Side-chain requirements of a nanobody against a ribonuclease 3 domain

The starting design was a nanobody (VHH) that set all three CDR loops against the helices and strands of the double-stranded RNA-binding (DRBM) domain of Dehalococcoides mccartyi ribonuclease 3. All structures and binding outcomes here were predicted from modelled complexes, and none was measured.

Target sequence: DYKSRLQELIQAQLQLTPRYRITNFSGPEHNRLFIAEVYAEDRVFAEGSGRSKKEAETNAAKVALQQFEN

Starting nanobody: QVQLVETGGGLVQTGGSLRLSCKASGRAVILNPLGWFRQAPGKERDFVAKINYGGTTTTYADSVKGRFTISRDNASNMVYLLMNNLKPEDTAVYYCAAWKPIDWGSTRESAVEYWGQGTQVTVSS

Residues are numbered sequentially along each chain, without an antibody numbering scheme. CDR1 lay against the target's helical Leu9, Gln13, Leu14 and Phe68, while CDR2 followed its C-terminal residues. CDR3 covered Phe45 to Glu47 on a target strand and the helical Gln67. Both CDR1 and CDR3 made polar contacts with the target's Arg43. Each trial mutated the template, meaning the best design up to that point, which was replaced only when a variant improved on it.

Trial 1. I30V, L31K and Y53F altered three binder residues around the target's Gln13 and Leu14. Ile30 had rested on Leu14, Leu31 on Leu9, Gln13, Leu14 and Phe68, and Tyr53 had hydrogen-bonded to Gln13 while touching Phe68. The predicted verdict was worsened binding. No reliable pose emerged, but a charge in this largely hydrophobic patch and the missing tyrosine hydroxyl were both plausible costs.

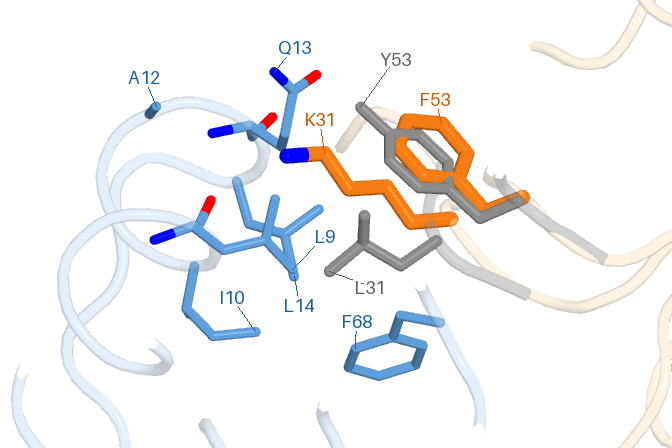
L31K and Y53F, overlaid on the template's pose near target Leu9, Gln13, Leu14 and Phe68, with old side chains gray, new ones orange and target residues blue. Each close-up shows one of several predicted models, with close polar atoms joined by dashes; some don't hold up in repeat predictions, and the text doesn't count them.

Trial 2. I30L reshaped the CDR1 side chain touching the target's Leu14, and Y53F removed the hydroxyl bonded to its Gln13. The computed call was a loss. The variant could not be placed with confidence. Sharing Y53F with trial 1 cast suspicion on the lost hydrogen bond, although both trials also changed Ile30.

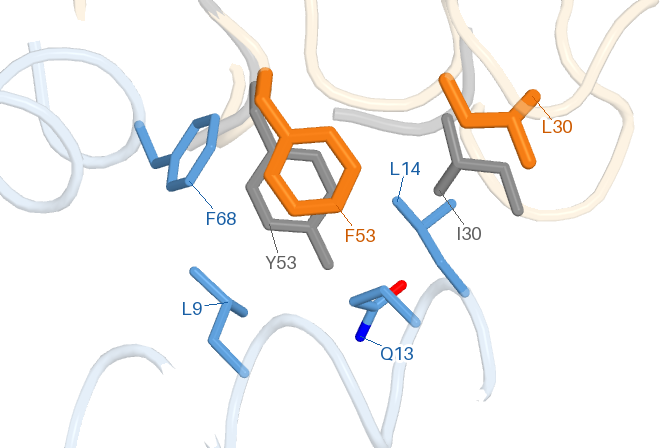
Y53F and I30L beside target Leu9, Gln13, Leu14 and Phe68.

Trial 3. T56S removed a methyl group from a CDR2 threonine that hydrogen-bonded to the backbone of the target's Glu69. Judged against the template, it conferred essentially no change in predicted binding and was not kept. The pose was uncertain, but the hydroxyl common to both residues may have sufficed.

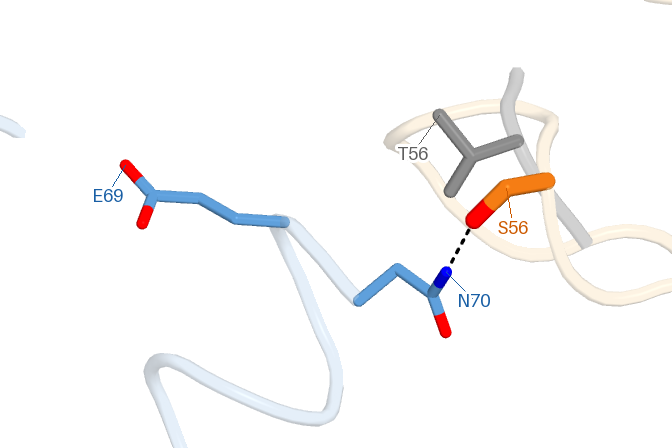
T56S beside target Glu69 and Asn70.

Trial 4. N32T shortened a hydrogen-bond partner of the target's Arg43, and N52F enlarged a CDR2 residue that only grazed target Gln67 to Asn70. As a result, predicted affinity was lost. With no dependable pose, crowding by the new ring and poorer bonding to Arg43 both remained possible.

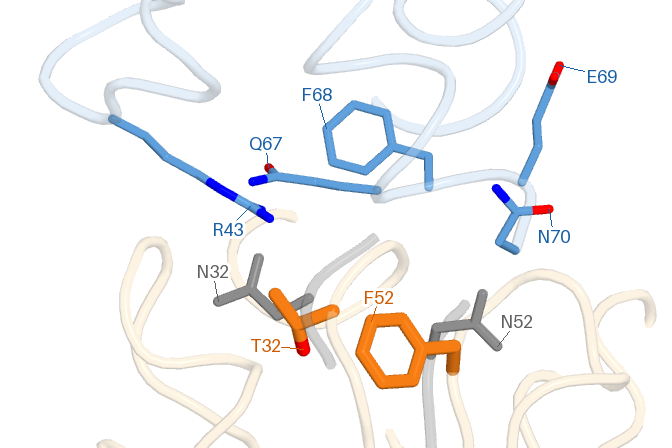
N52F and N32T with target Arg43 and Gln67 to Asn70.

Trial 5. R27L, T56S and Y114R changed one residue in each loop. Arg27 had bonded to the target's Gln15 and Leu14 backbone, Thr56 to its Glu69 backbone, and Tyr114 to its Arg43. Once these were made, the modelled interaction was undermined, and the pose was unresolved. T56S alone had been neutral, pointing to the loss of Arg27 or a new positive charge near Arg43.

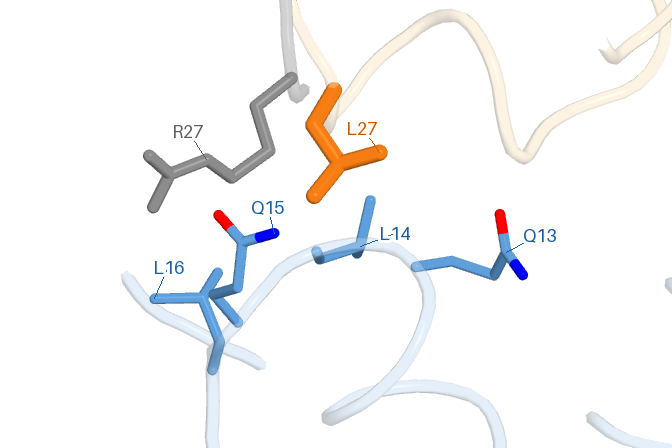
R27L, overlaid on the template's pose beside target Gln13 to Leu16.

Trial 6. I102R, E113Y and Y114D recast CDR3, where Ile102 lay on the target's Ala46 and Glu47, Glu113 formed a salt bridge with its Arg43, and Tyr114 hydrogen-bonded to that arginine. They left the nanobody a weaker predicted binder, without a trustworthy pose. Giving up hydrophobic packing or the salt bridge could each have contributed.

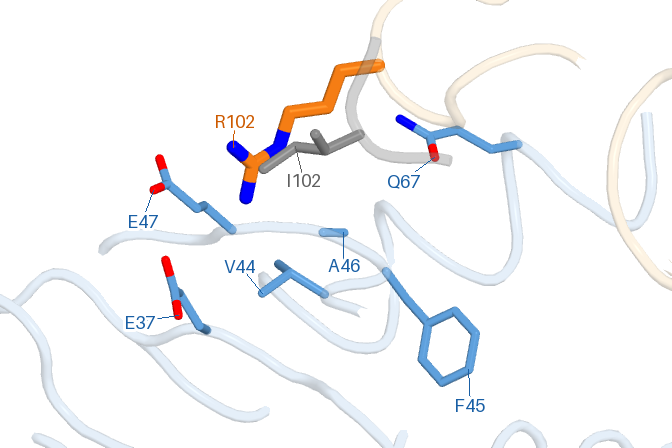
I102R near target Glu37, Val44 to Glu47 and Gln67.

Trial 7. N32S shortened the CDR1 residue bonded to the target's Arg43, while T58I replaced a CDR2 residue with no persistent target contact. The predicted verdict was improved binding, and this variant became the template. Ser32 kept the hydrogen bond, and Ile58 stayed clear of the target. The binder's Pro101 gained packing against Arg43, while Tyr114 lost its bond there. Serine may have let the arginine settle differently, but neither mutation was tested alone.

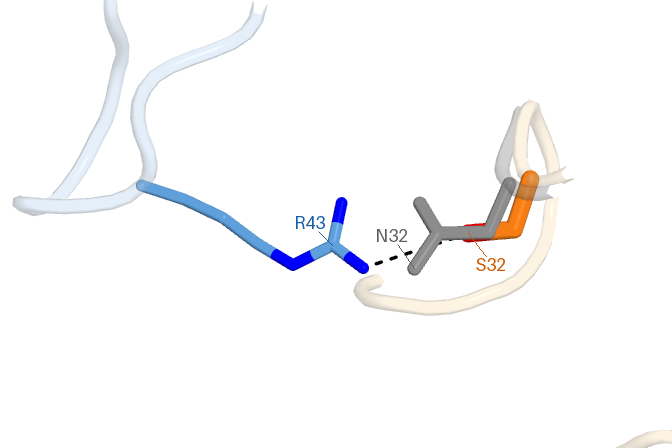
N32S beside target Arg43.

Trial 8. R27Y, S32W and W104Y placed new aromatic side chains at three contacts. In this template, Arg27 lay on the target's Leu14 and Leu16 and paired with its Glu41. Ser32 bonded to target Arg43, and Trp104 both touched and bonded to target Gln67. The computed call was a large loss, with no credible pose. Tyrosine could not replace the salt bridge, and tryptophan may have overfilled the serine's space.

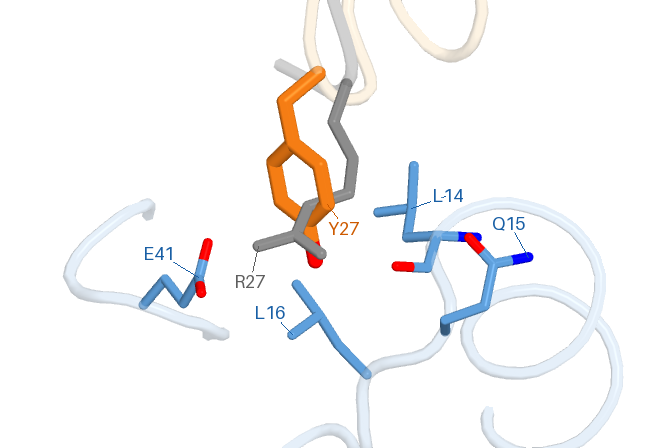
R27Y, overlaid on the template's pose near target Leu14, Gln15, Leu16 and Glu41.

Trial 9. T56S was tried on the current template, where Thr56 rested against the target's Asn70. Judged against that design, it conferred no appreciable change in predicted binding and was set aside. Ser56 hydrogen-bonded to the target backbone at Glu69 and Asn70, perhaps an even exchange for the lost packing.

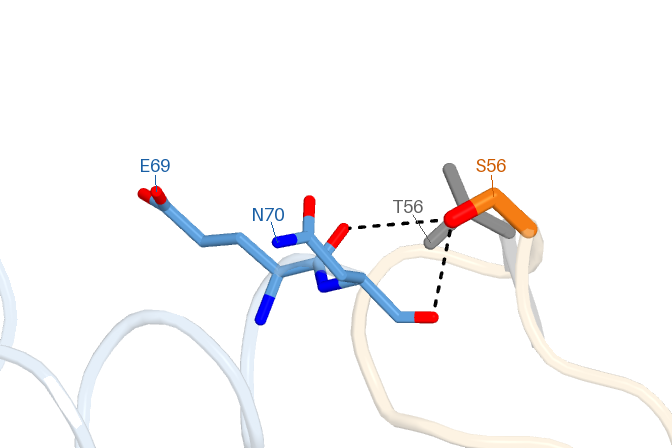
T56S near target Glu69 and Asn70.

Trial 10. P101D replaced the CDR3 proline that lay against the target's Arg43 and Phe45 and bonded through its backbone to Gln67. As a result, much predicted affinity was lost, and no firm pose was found. Despite the nearby arginine, a carboxylate probably suited the aromatic surface poorly, and the loop also lost proline's rigidity.

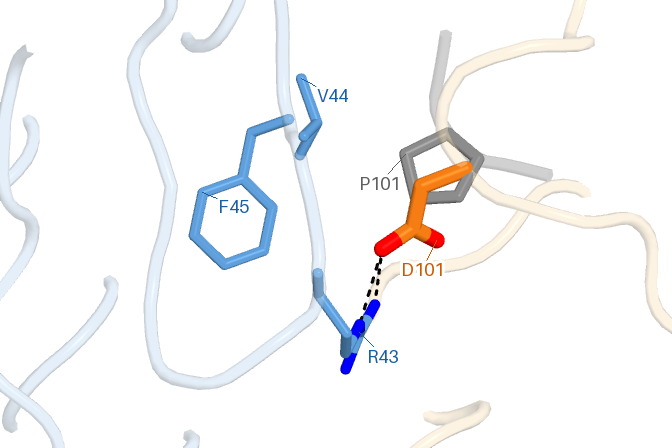
P101D beside target Arg43, Val44 and Phe45.

Trial 11. R27Y alone replaced the arginine that packed against the target's Leu14 and Leu16 and formed a salt bridge with its Glu41. Once it was made, the modelled interaction was severely undermined. The pose was indeterminate, but this mutation could by itself account for trial 8. Like leucine in trial 5, tyrosine lacked the flexible, charged reach that the site appeared to favor.

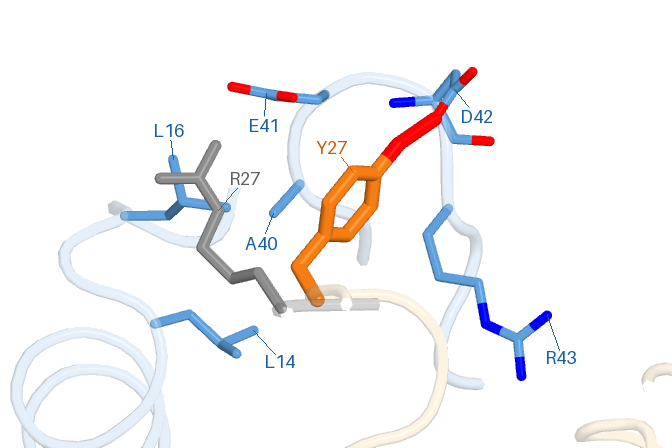
R27Y near target Leu14, Leu16, Glu41 and Arg43.

Trial 12. T56S, at the contact with the target's Asn70, was combined with G105L and S110D, at CDR3 positions that made no lasting target contact. They left the nanobody a much stronger predicted binder, and all three entered the template. Ser56 bonded to the Asn70 backbone through both its side chain and main chain, and the binder's Trp104 gained packing on target Gln66. Leu105 and Asp110 remained off the interface. Since T56S alone had been neutral, one or both may have helped by shaping CDR3.

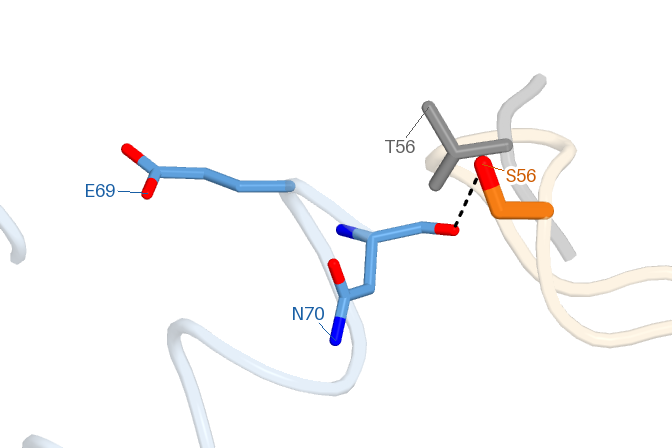
T56S next to target Glu69 and Asn70.

Trial 13. L34M changed a CDR1 residue that did not steadily touch the target. The predicted verdict was improved binding, and the mutation was carried forward. Met34 made no steady contact either, but the binder's Ile30 gained a backbone hydrogen bond to target Arg43, and Pro101 gained packing on target Phe68. The flexible methionine may have adjusted the packing beneath the loops.

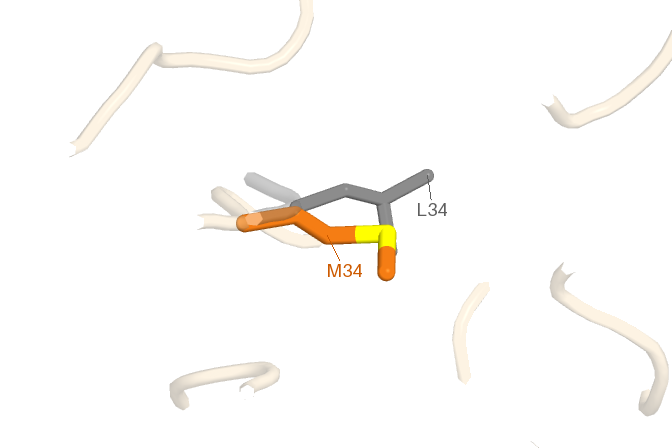
L34M, with no target residue close enough to be drawn.

Trial 14. A28Q enlarged a residue whose backbone bonded to the target's Arg43. P101H replaced the proline now lying against target Phe45 and Phe68 and bonded to Gln67. The computed call was a large loss, and the pose was unreliable. As with aspartate, losing the compact proline ring was a likely cause, although A28Q may have contributed.

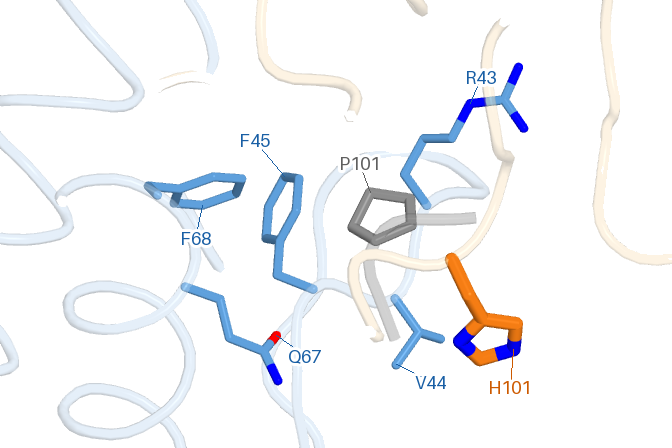
P101H among target Arg43, Phe45, Gln67 and Phe68.

Trial 15. I30E, G54Q and P101I touched all three loops. Ile30 had contacted the target's Leu14 and Arg43, Gly54 had bonded backbone to backbone with its Gln67, and Pro101 had rested on its two phenylalanines. Judged against the template, they conferred greatly diminished predicted binding, with no settled pose. A charge beside Leu14, a side chain at a close backbone contact and the loss of proline were all possible causes.

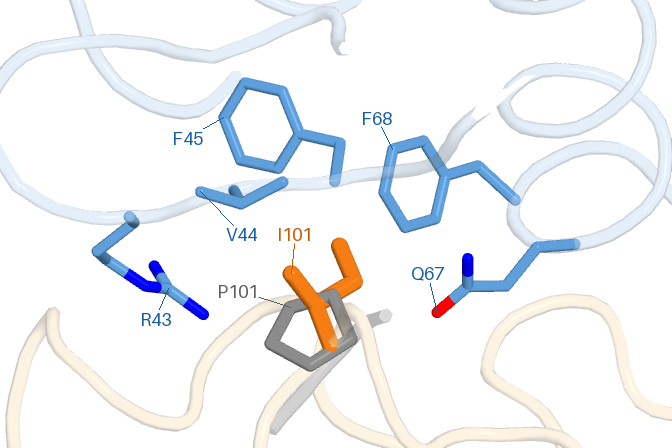
P101I, overlaid on the template's pose near target Arg43, Phe45, Gln67 and Phe68.

Trial 16. S32N restored the original partner of the target's Arg43, while W99F and D103Y changed CDR3 residues lacking stable target contacts. As a result, a great deal of predicted affinity was lost. Asn32 still bonded to Arg43, and Phe99 and Tyr103 stayed off the target. However, the binder's Arg27 lost its bond to the Leu14 backbone, and Ile30 lost both Leu14 and Arg43. Both now touched target Gln13, and Arg27 also Gln15. CDR1 had apparently slipped, although no single mutation could be blamed.

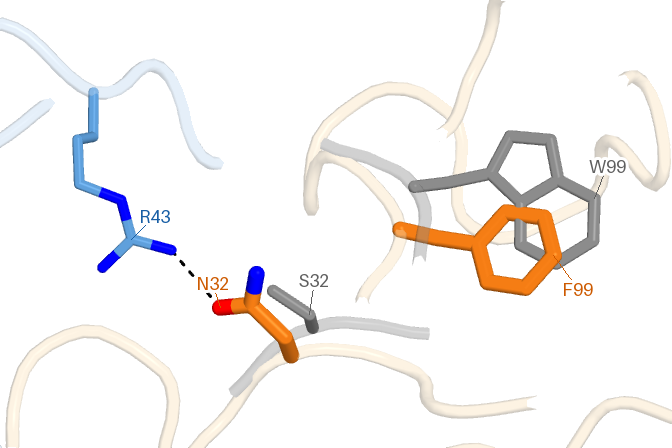
S32N and W99F with target Arg43.

The best design overall came from trial 13 and carried N32S, L34M, T56S, T58I, G105L and S110D. It was predicted to bind far better than the starting design, through a confidently modelled interface.

Final nanobody: QVQLVETGGGLVQTGGSLRLSCKASGRAVILSPMGWFRQAPGKERDFVAKINYGGSTITYADSVKGRFTISRDNASNMVYLLMNNLKPEDTAVYYCAAWKPIDWLSTREDAVEYWGQGTQVTVSS

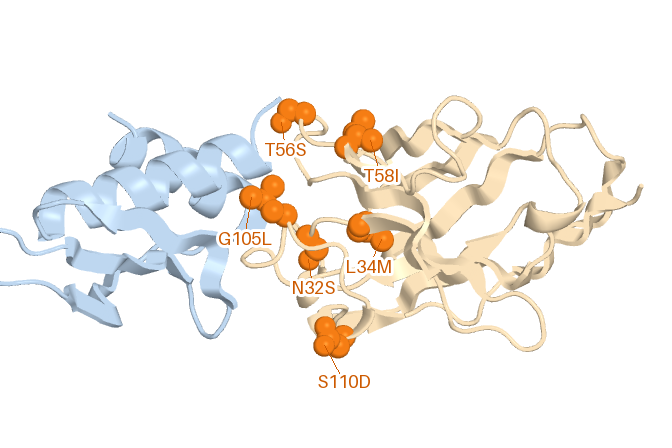
The final complex, with the target pale blue, the binder pale orange and side chains that differ from the start as orange spheres.

The predictions favored arginine at binder position 27, reaching the target's Leu14 and Glu41, and proline at 101, against its Phe45 and Phe68. Single mutations supported both. Evidence from combined mutations favored hydrophobic Ile30 and Leu31 on the Leu14 patch, Tyr53 bonded to Gln13, and a small Ser32 that joined the backbones of Ala28 and Ile30 in holding Arg43. In the final model, Asn52 and Gly54 bonded to the target's Gln67 backbone, Ile102 lay on its Val44 and Ala46, and Trp104 covered its Val63, Gln66 and Gln67. Position 56 tolerated serine or threonine.

The predictions disfavored replacing Arg27 or Pro101 and, less certainly, placing charges on the hydrophobic contacts or bulk at positions 32, 52 and 54. Every computed gain included a mutation outside the contact surface, suggesting that this target was best served by keeping those anchors and adjusting the residues that supported them.